Side-chain edits in a nanobody modelled against a bacterial nitroreductase

The nanobody covers a patch of strands and loops on a nitroreductase from Bacteria candidate phyla and reaches the edge of a helix. This surface mixes charged side chains with aromatic and aliphatic ones. All structures and binding changes described here come from computation, and none from laboratory measurement.

Target sequence: MEKGGIIFFKTKKLDQIKNFYVENFDMEIFLDQKKCVILKYENLLLGFCDSDEVENSGVITFFYESKKEVEKKYEKLKKFITVDLKTNPYFKIYHFYIKDPEGRDVEVQHFLDKISEVC

Starting nanobody sequence: QVQLVETGGGLVQAGGSLRLSCAASGNPFGEMNHGWYRQAPGKQRELVAAIFTEDDAIYADSVQGRFTISRDNAKNAVYLQMNSLTPEDTAVYFCNAFKFREGYRPPGDDYWGQGTQVTVSS

A model of the two together, with the target as the first chain:
């Protein structure tokens, strides 16, 4: 039995939000519970549950192994961009932000310094 | 809200110097980190230099030793002194003000000027 974490958000637009992350961030359906869907990308699990409310605080961050991969996402996601692509010198990351269809902040980044493996 | 206006760009011969100025208005100037970025035609915007709230500065490798970032909190201004310029420094230079993770919760406080052109002729 695997171990891990899931972050859940309430959504009013379950199918639309599911499709957004599958299509734009290569997420896969990990588990479909009808009321909720859990999506997976590498070590990230995001759950979205049908609700009368939207939870859109915080930041969902996807990181990639190169500046070029971030630039590919930047071009693909141009119409959603809310914070333009730049190097952030304090955190030493190359990144931009978008909003998803319900206004969640999503960050796309590359770490400029080498980082340790998670496990 | 913070508004940023760059001045000091222009045409200069290789080996020459320019000083860029960025006038900042709005509060809180002293609580922001600042940076200079540049964008050459057909390229992505790149970091040139940054200065943090404690006056620590960092520089891109390509400008280390030639450029100096500074700020004057009394004048709400950030400066970039550019020495030993080469044609590869030709770009539009943008002033930036930001907070950790780009401002309030979540990102959002990431302010840019409109840019000033620097052209270095050979």
């Amino acid at each position: 039995m695997e171990k891990g974490g899931i972050i859940f958000f309430k959504t009013k637009k379950l199918d639309q939000i599911k499709n957004f992350y599958v299509e734009n961030f290569d997420m896969e359906i990990f588990l479909d519970q009808k009321k909720c869907v859990i999506l997976k990308y590498e070590n990230l699990l995001l759950g979205f549950c049908d609700s009368d409310e939207v939870e859109n605080s915080g930041v969902i961050t996807f990181f990639y192994e190169s500046k070029k991969e971030v630039e590919k996402k930047y071009e693909k996601l141009k119409k959603f961009i809310t914070v333009d692509l730049k190097t952030n010198p304090y955190f030493k990351i190359y990144h931009f932000y978008i909003k998803d269809p319900e206004g969640r902040d999503v960050e796309v980044q590359h770490f400029l310094d080498k980082i340790s493996e998670v496990c | 809200q913070v508004q940023l206006v760059e001045t000091g760009g222009g045409l200069v011969q290789a080996g020459g110097s320019l000083r860029l100025s960025c006038a900042a208005s709005g509060n809180p100037f002293g609580e922001m980190n600042h940076g200079w970025y540049r964008q050459a035609p057909g390229k992505q915007r790149e970091l040139v230099a940054a200065i943090f709230t404690e006056d620590d500065a960092i520089y891109a490798d390509s400008v280390q030793g030639r450029f100096t970032i500074s700020r004057d909190n009394a004048k709400n201004a950030v400066y970039l002194q550019m020495n030993s310029l080469t044609p590869e420094d030709t770009a539009v230079y943008f002033c930036n003000a930001f907070k950790f993770r780009e401002g309030y919760r979540p990102p959002g406080d990431d302010y840019w000027g409109q840019g000033t052109q620097v052209t270095v002729s050979s």

Numbering runs sequentially along each chain and follows no antibody scheme. In the starting model, the binder's framework and CDR3 meet target Lys86, while its CDR2, CDR3 and framework Leu47 gather around target Pro89. CDR3 also reaches target Tyr90, Phe91 and Tyr97. Each variant is built on, and compared with, the best design so far, called the parent sequence.

(1) The G108P variant is predicted to be a better binder than the parent sequence. Binder Gly108, in CDR3, has no stable contact with the target, whereas proline there lies against target Val83 and Tyr97. The ring offers a nonpolar surface suited to these side chains and restricts the backbone, and either effect may help. The gain comes even though neighbouring binder Pro106 loses its contacts with target Val59 and Asp105. G108P is carried forward.

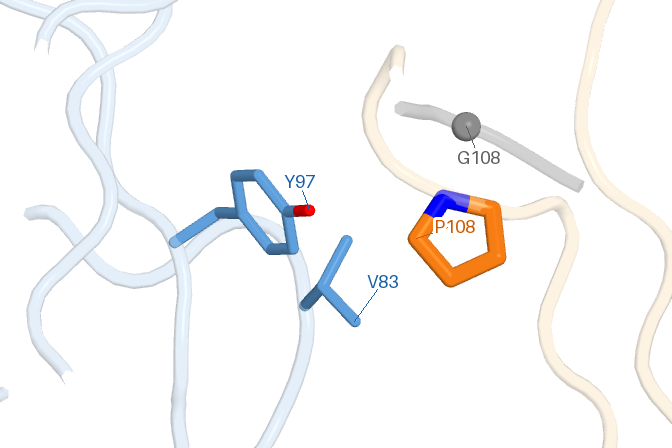
G108P with target Val83 and Tyr97, showing the old side chain in gray, the new one in orange and target residues in blue. Throughout, dashed lines are the polar contacts of just the one model drawn; the text counts only contacts that most of the models share.

(2) F98W and D110F, made together in CDR3, are predicted to disfavor binding. In the parent sequence, binder Phe98 rests on target Pro89 and binder Asp110 forms a salt bridge with target Lys86. The variant cannot be placed reliably on the target, so its contacts are unknown. Tryptophan needs more room than phenylalanine, and phenylalanine cannot replace the charge of aspartate, but the two effects cannot be separated here. Neither edit is kept.

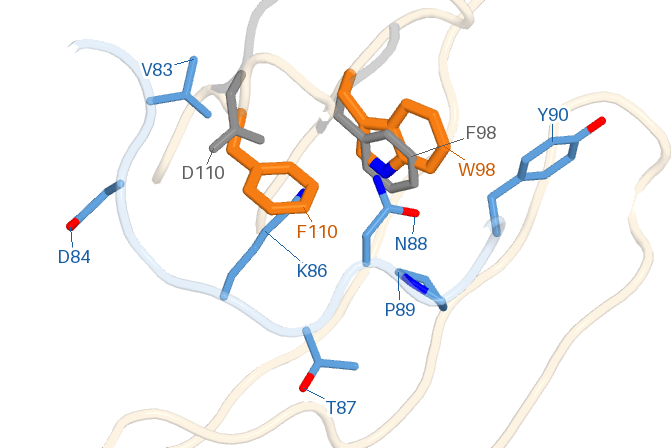
F98W and D110F laid onto the earlier design's pose, with target residues including Lys86 and Pro89.

(3) F52L is predicted to be about neutral for affinity. Binder Phe52, in CDR2, contacts target Pro89 and Tyr90. Leucine only grazes Tyr90, and binder Leu47 also loses contact with Pro89. That this costs so little suggests that the aromatic ring is dispensable, perhaps because other binder residues still surround the proline. The parent sequence is retained.

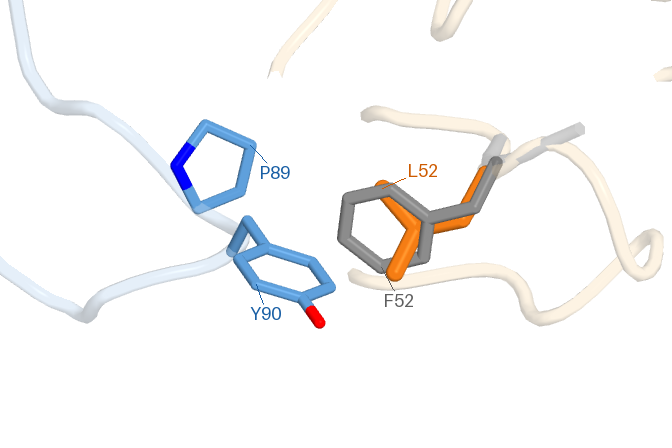
F52L beside target Pro89 and Tyr90.

(4) The binder with F100L is a predicted hit comparable to the parent sequence. Binder Phe100, in CDR3, sits against target Tyr90 and Phe91, and leucine keeps both contacts. An aliphatic side chain can evidently cover these rings in the model, so stacking between aromatics seems unnecessary here. With no gain, the edit is not adopted.

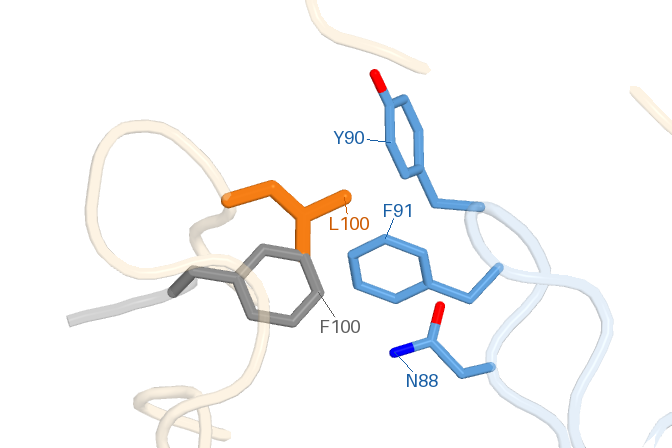
F100L with target Asn88, Tyr90 and Phe91.

(5) After D110G, the modelled interface is much less stable. The edit removes the CDR3 carboxylate that pairs with target Lys86, and no dependable binding arrangement emerges. Because Asp110 is changed alone, this variant shows that the position matters in its own right. Loss of the salt bridge is the likely cause, although glycine could also loosen the loop. Asp110 stays.

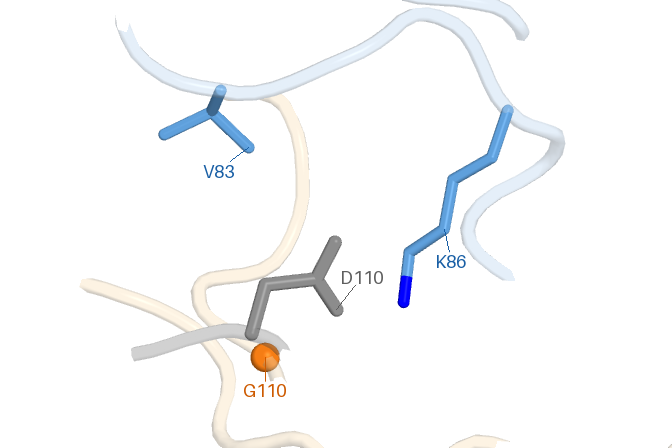
D110G laid onto the earlier design's pose, with target Val83 and Lys86.

(6) With P107Q in place, the binder is predicted to underperform the parent sequence. Binder Pro107, in CDR3, nestles against target Tyr97 and Asp105, while the glutamine variant has no well-defined position on the target. Proline fits compactly against an aromatic ring and holds the backbone in shape, and a longer, flexible, polar side chain probably does neither as well. The edit is discarded.

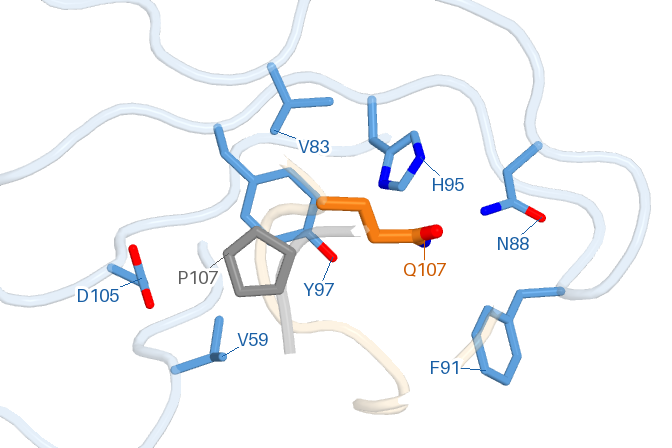
P107Q laid onto the earlier design's pose, with target residues including Tyr97 and Asp105.

(7) The variant combining F52I and F100G is predicted to be about as good a binder as the parent sequence. In CDR2, isoleucine preserves the contacts of Phe52 with target Pro89 and Tyr90. In CDR3, glycine gives up those of Phe100 with target Tyr90 and Phe91. Together with variants 3 and 4, this suggests that both positions are tolerant and that the Phe100 contacts contribute little, though the paired edits could offset each other. The parent sequence is unchanged.

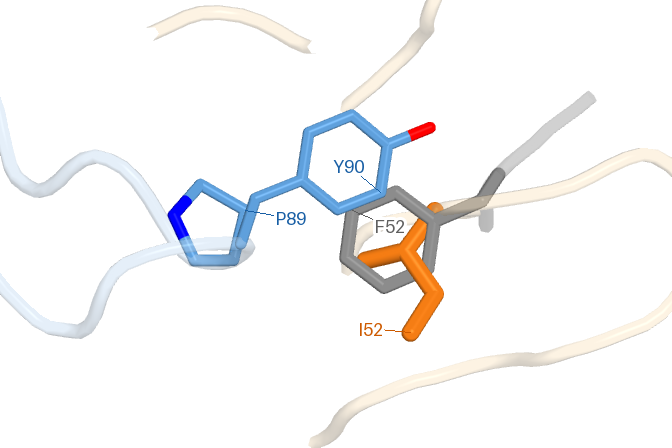
F52I beside target Pro89 and Tyr90.

(8) D110T, within CDR3, is predicted to strongly disfavor binding. The salt bridge from binder Asp110 to target Lys86 is no longer possible, and the model finds no convincing placement. Threonine is close to aspartate in size and can form hydrogen bonds, but it is uncharged. Since it fares about as poorly as glycine, the missing charge is a better explanation than added flexibility. The edit is dropped.

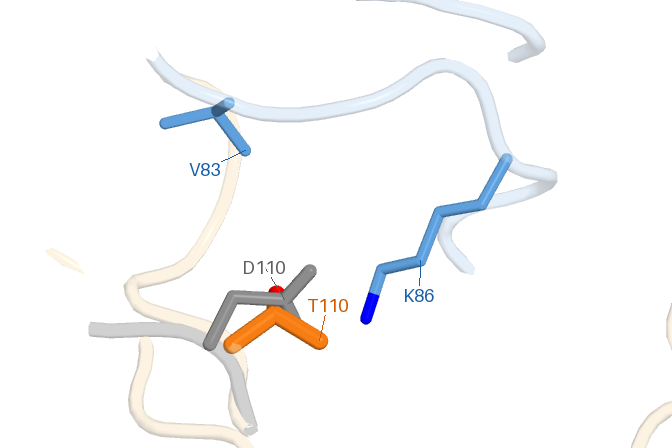
D110T laid onto the earlier design's pose, with target Val83 and Lys86.

(9) P107E is predicted to be strongly affinity-reducing. As with glutamine, the proline that meets target Tyr97 and Asp105 is removed and the complex becomes uncertain. Glutamate resembles glutamine in shape but adds a negative charge near target Asp105 and Glu107. Repulsion from these acidic residues may explain the larger penalty. Binder Pro107 is retained.

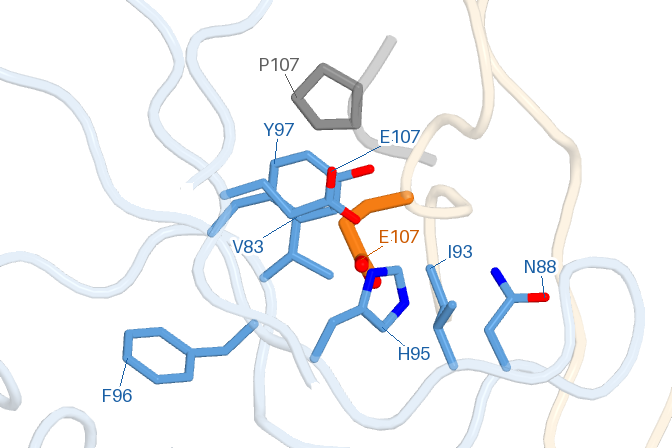
P107E laid onto the earlier design's pose, with target residues including Tyr97 and Glu107.

(10) The binder with A50K is a much weaker predicted hit than the parent sequence. Binder Ala50, in CDR2, touches target Pro89 with its methyl group, and the lysine variant yields no trustworthy model of the complex. Other nonpolar binder side chains surround the same proline, so a long, charged residue probably finds neither room nor a polar partner. The edit is not kept.

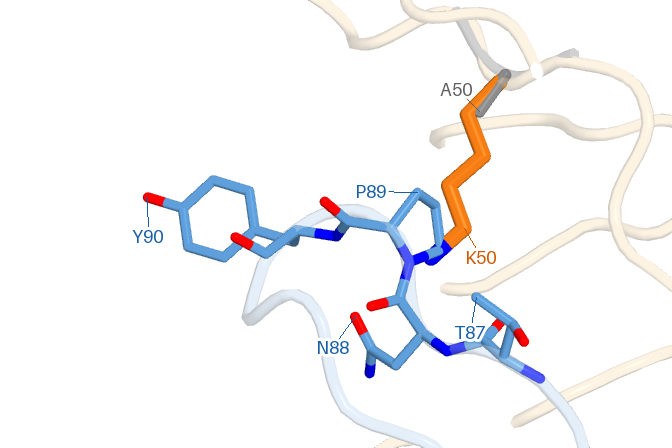
A50K laid onto the earlier design's pose, with target Thr87, Asn88, Pro89 and Tyr90.

(11) After R105E and P108V, both in CDR3, the modelled interface is less stable. In the parent sequence, binder Arg105 lies against target Phe91, forms a salt bridge with target Glu107 and hydrogen-bonds to target Gln109. Binder Pro108 contacts target Val83 and Tyr97. The variant's placement is too uncertain to assign new contacts. Charge reversal could turn attraction to Glu107 into repulsion, and valine lacks the backbone restraint of proline, so either edit or both may be responsible. Neither is adopted.

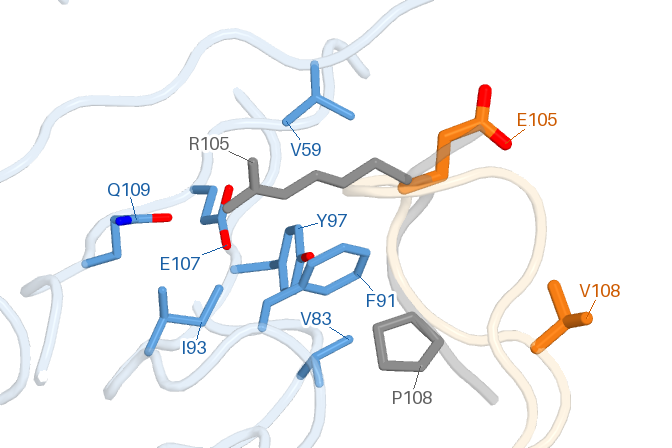
R105E and P108V with target residues including Val83, Phe91, Tyr97, Glu107 and Gln109.

(12) With E54D in place, the binder is predicted to outbind the parent sequence. The edit shortens an acidic CDR2 side chain, and neither form makes a lasting contact with the target. Elsewhere, binder Leu47 loses contact with target Pro89, and binder Pro108 with target Val83. The contacts do not explain the improvement. E54D joins G108P in the parent sequence.

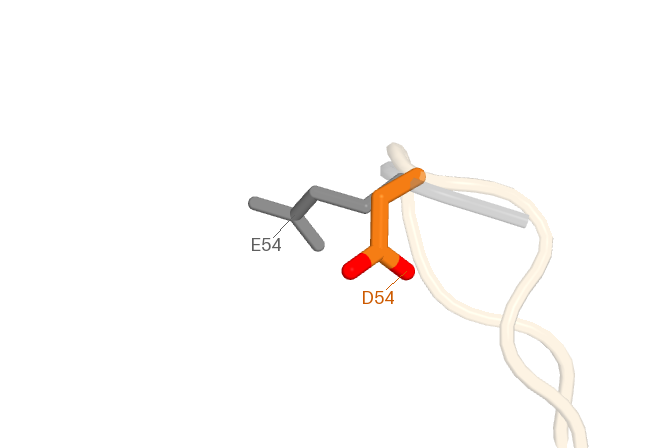
E54D, with no target residue close enough to be drawn.

(13) The variant carrying N33I and D56R is predicted to be a far better binder than the parent sequence. Binder Asn33, in CDR1, makes no persistent target contact, whereas isoleucine rests against target Tyr90, a natural partner for a nonpolar side chain. CDR2 position 56 has no stable contact as either aspartate or arginine. Binder Phe98 gains contacts with target Lys86 and Asn88, and binder Pro108 regains target Val83, suggesting a closer overall fit. Ile33 offers the more visible explanation, but the charge reversal could act indirectly, and neither edit is tested alone. Both are carried forward.

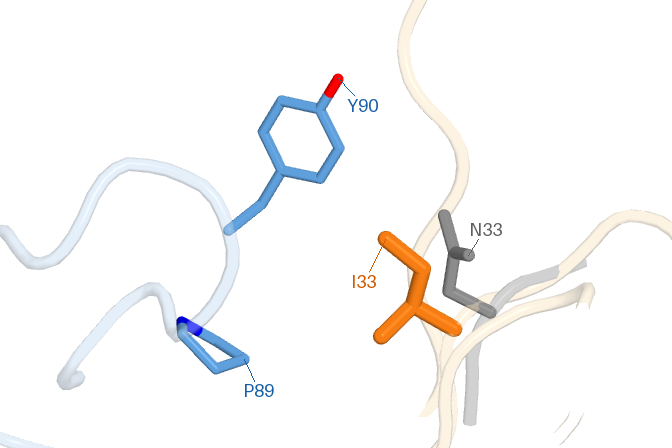
N33I beside target Pro89 and Tyr90.

(14) E102L, in CDR3, is predicted to disfavor binding. Neither glutamate nor leucine at this binder position engages the target consistently, so direct contacts leave the decline unexplained. One possibility is that the loop prefers a polar residue where there is no target surface to bury a leucine. Glu102 is retained.

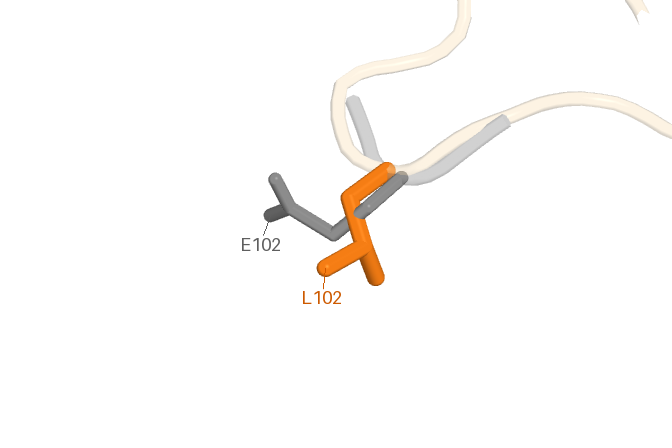
E102L, with no target residue near enough to be shown.

(15) The pair F52I and Y104R is predicted to be strongly affinity-reducing. In CDR2, isoleucine again preserves contact with target Pro89 and Tyr90. In CDR3, arginine keeps the contact of Tyr104 with target Phe91 and adds a salt bridge to target Glu107 and a hydrogen bond to target Gln109. However, binder Arg105 loses its backbone hydrogen bond to target Tyr97. Adjacent arginines may compete for the same acidic partner and shift the loop. The tolerance of F52I in variant 7 casts suspicion on Y104R, but that variant had a different background and the edit is not isolated. Neither edit is kept.

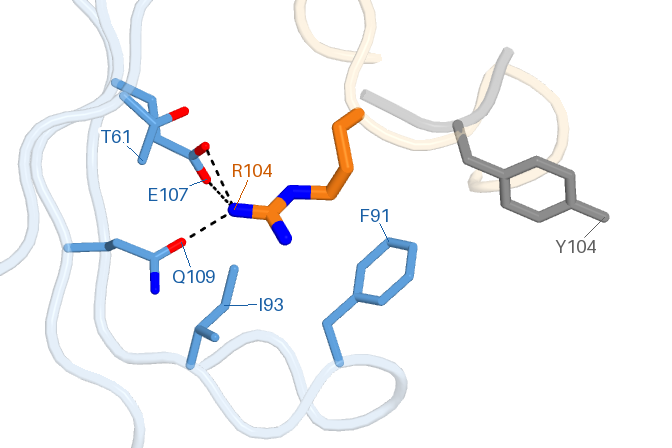
Y104R with the old binder laid onto the new pose, showing target residues including Phe91, Glu107 and Gln109.

The best design overall is variant 13, which carries N33I, E54D, D56R and G108P. It is predicted to bind far better than the starting nanobody, and its interface is modelled with confidence.

Final nanobody sequence: QVQLVETGGGLVQAGGSLRLSCAASGNPFGEMIHGWYRQAPGKQRELVAAIFTDDRAIYADSVQGRFTISRDNAKNAVYLQMNSLTPEDTAVYFCNAFKFREGYRPPPDDYWGQGTQVTVSS

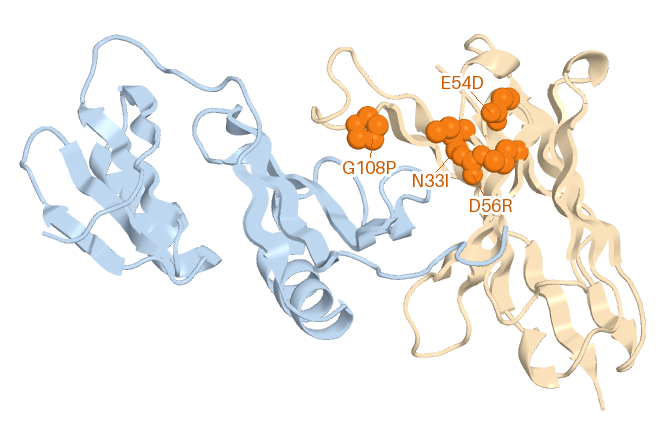
The whole final complex, with the target in pale blue, the binder in pale orange and side chains that differ from the start as orange spheres.

On this target, the predictions favor an acidic residue at binder position 110, paired with target Lys86, and compact prolines at binder positions 107 and 108 against target Tyr97. Around target Pro89 and Tyr90 they favor nonpolar side chains, with a small alanine at binder position 50 and, probably, isoleucine at 33. The best model also has binder Arg105 paired with target Glu107. Binder Tyr37, Asn96, Phe98 and Trp112 surround target Lys86, and binder Arg45 pairs with target Asp84, although none of these is tested individually.

Binder positions 52 and 100 appear to accept aliphatic replacements for their rings. The predictions weigh against removing the charge at binder position 110, placing lysine at 50, or putting a long polar side chain, especially an acidic one, at 107. They also caution against judging an edit by its direct contacts alone: a new salt bridge can accompany weaker predicted binding, and positions without stable target contacts, such as binder 54 and 102, can shift the prediction in either direction.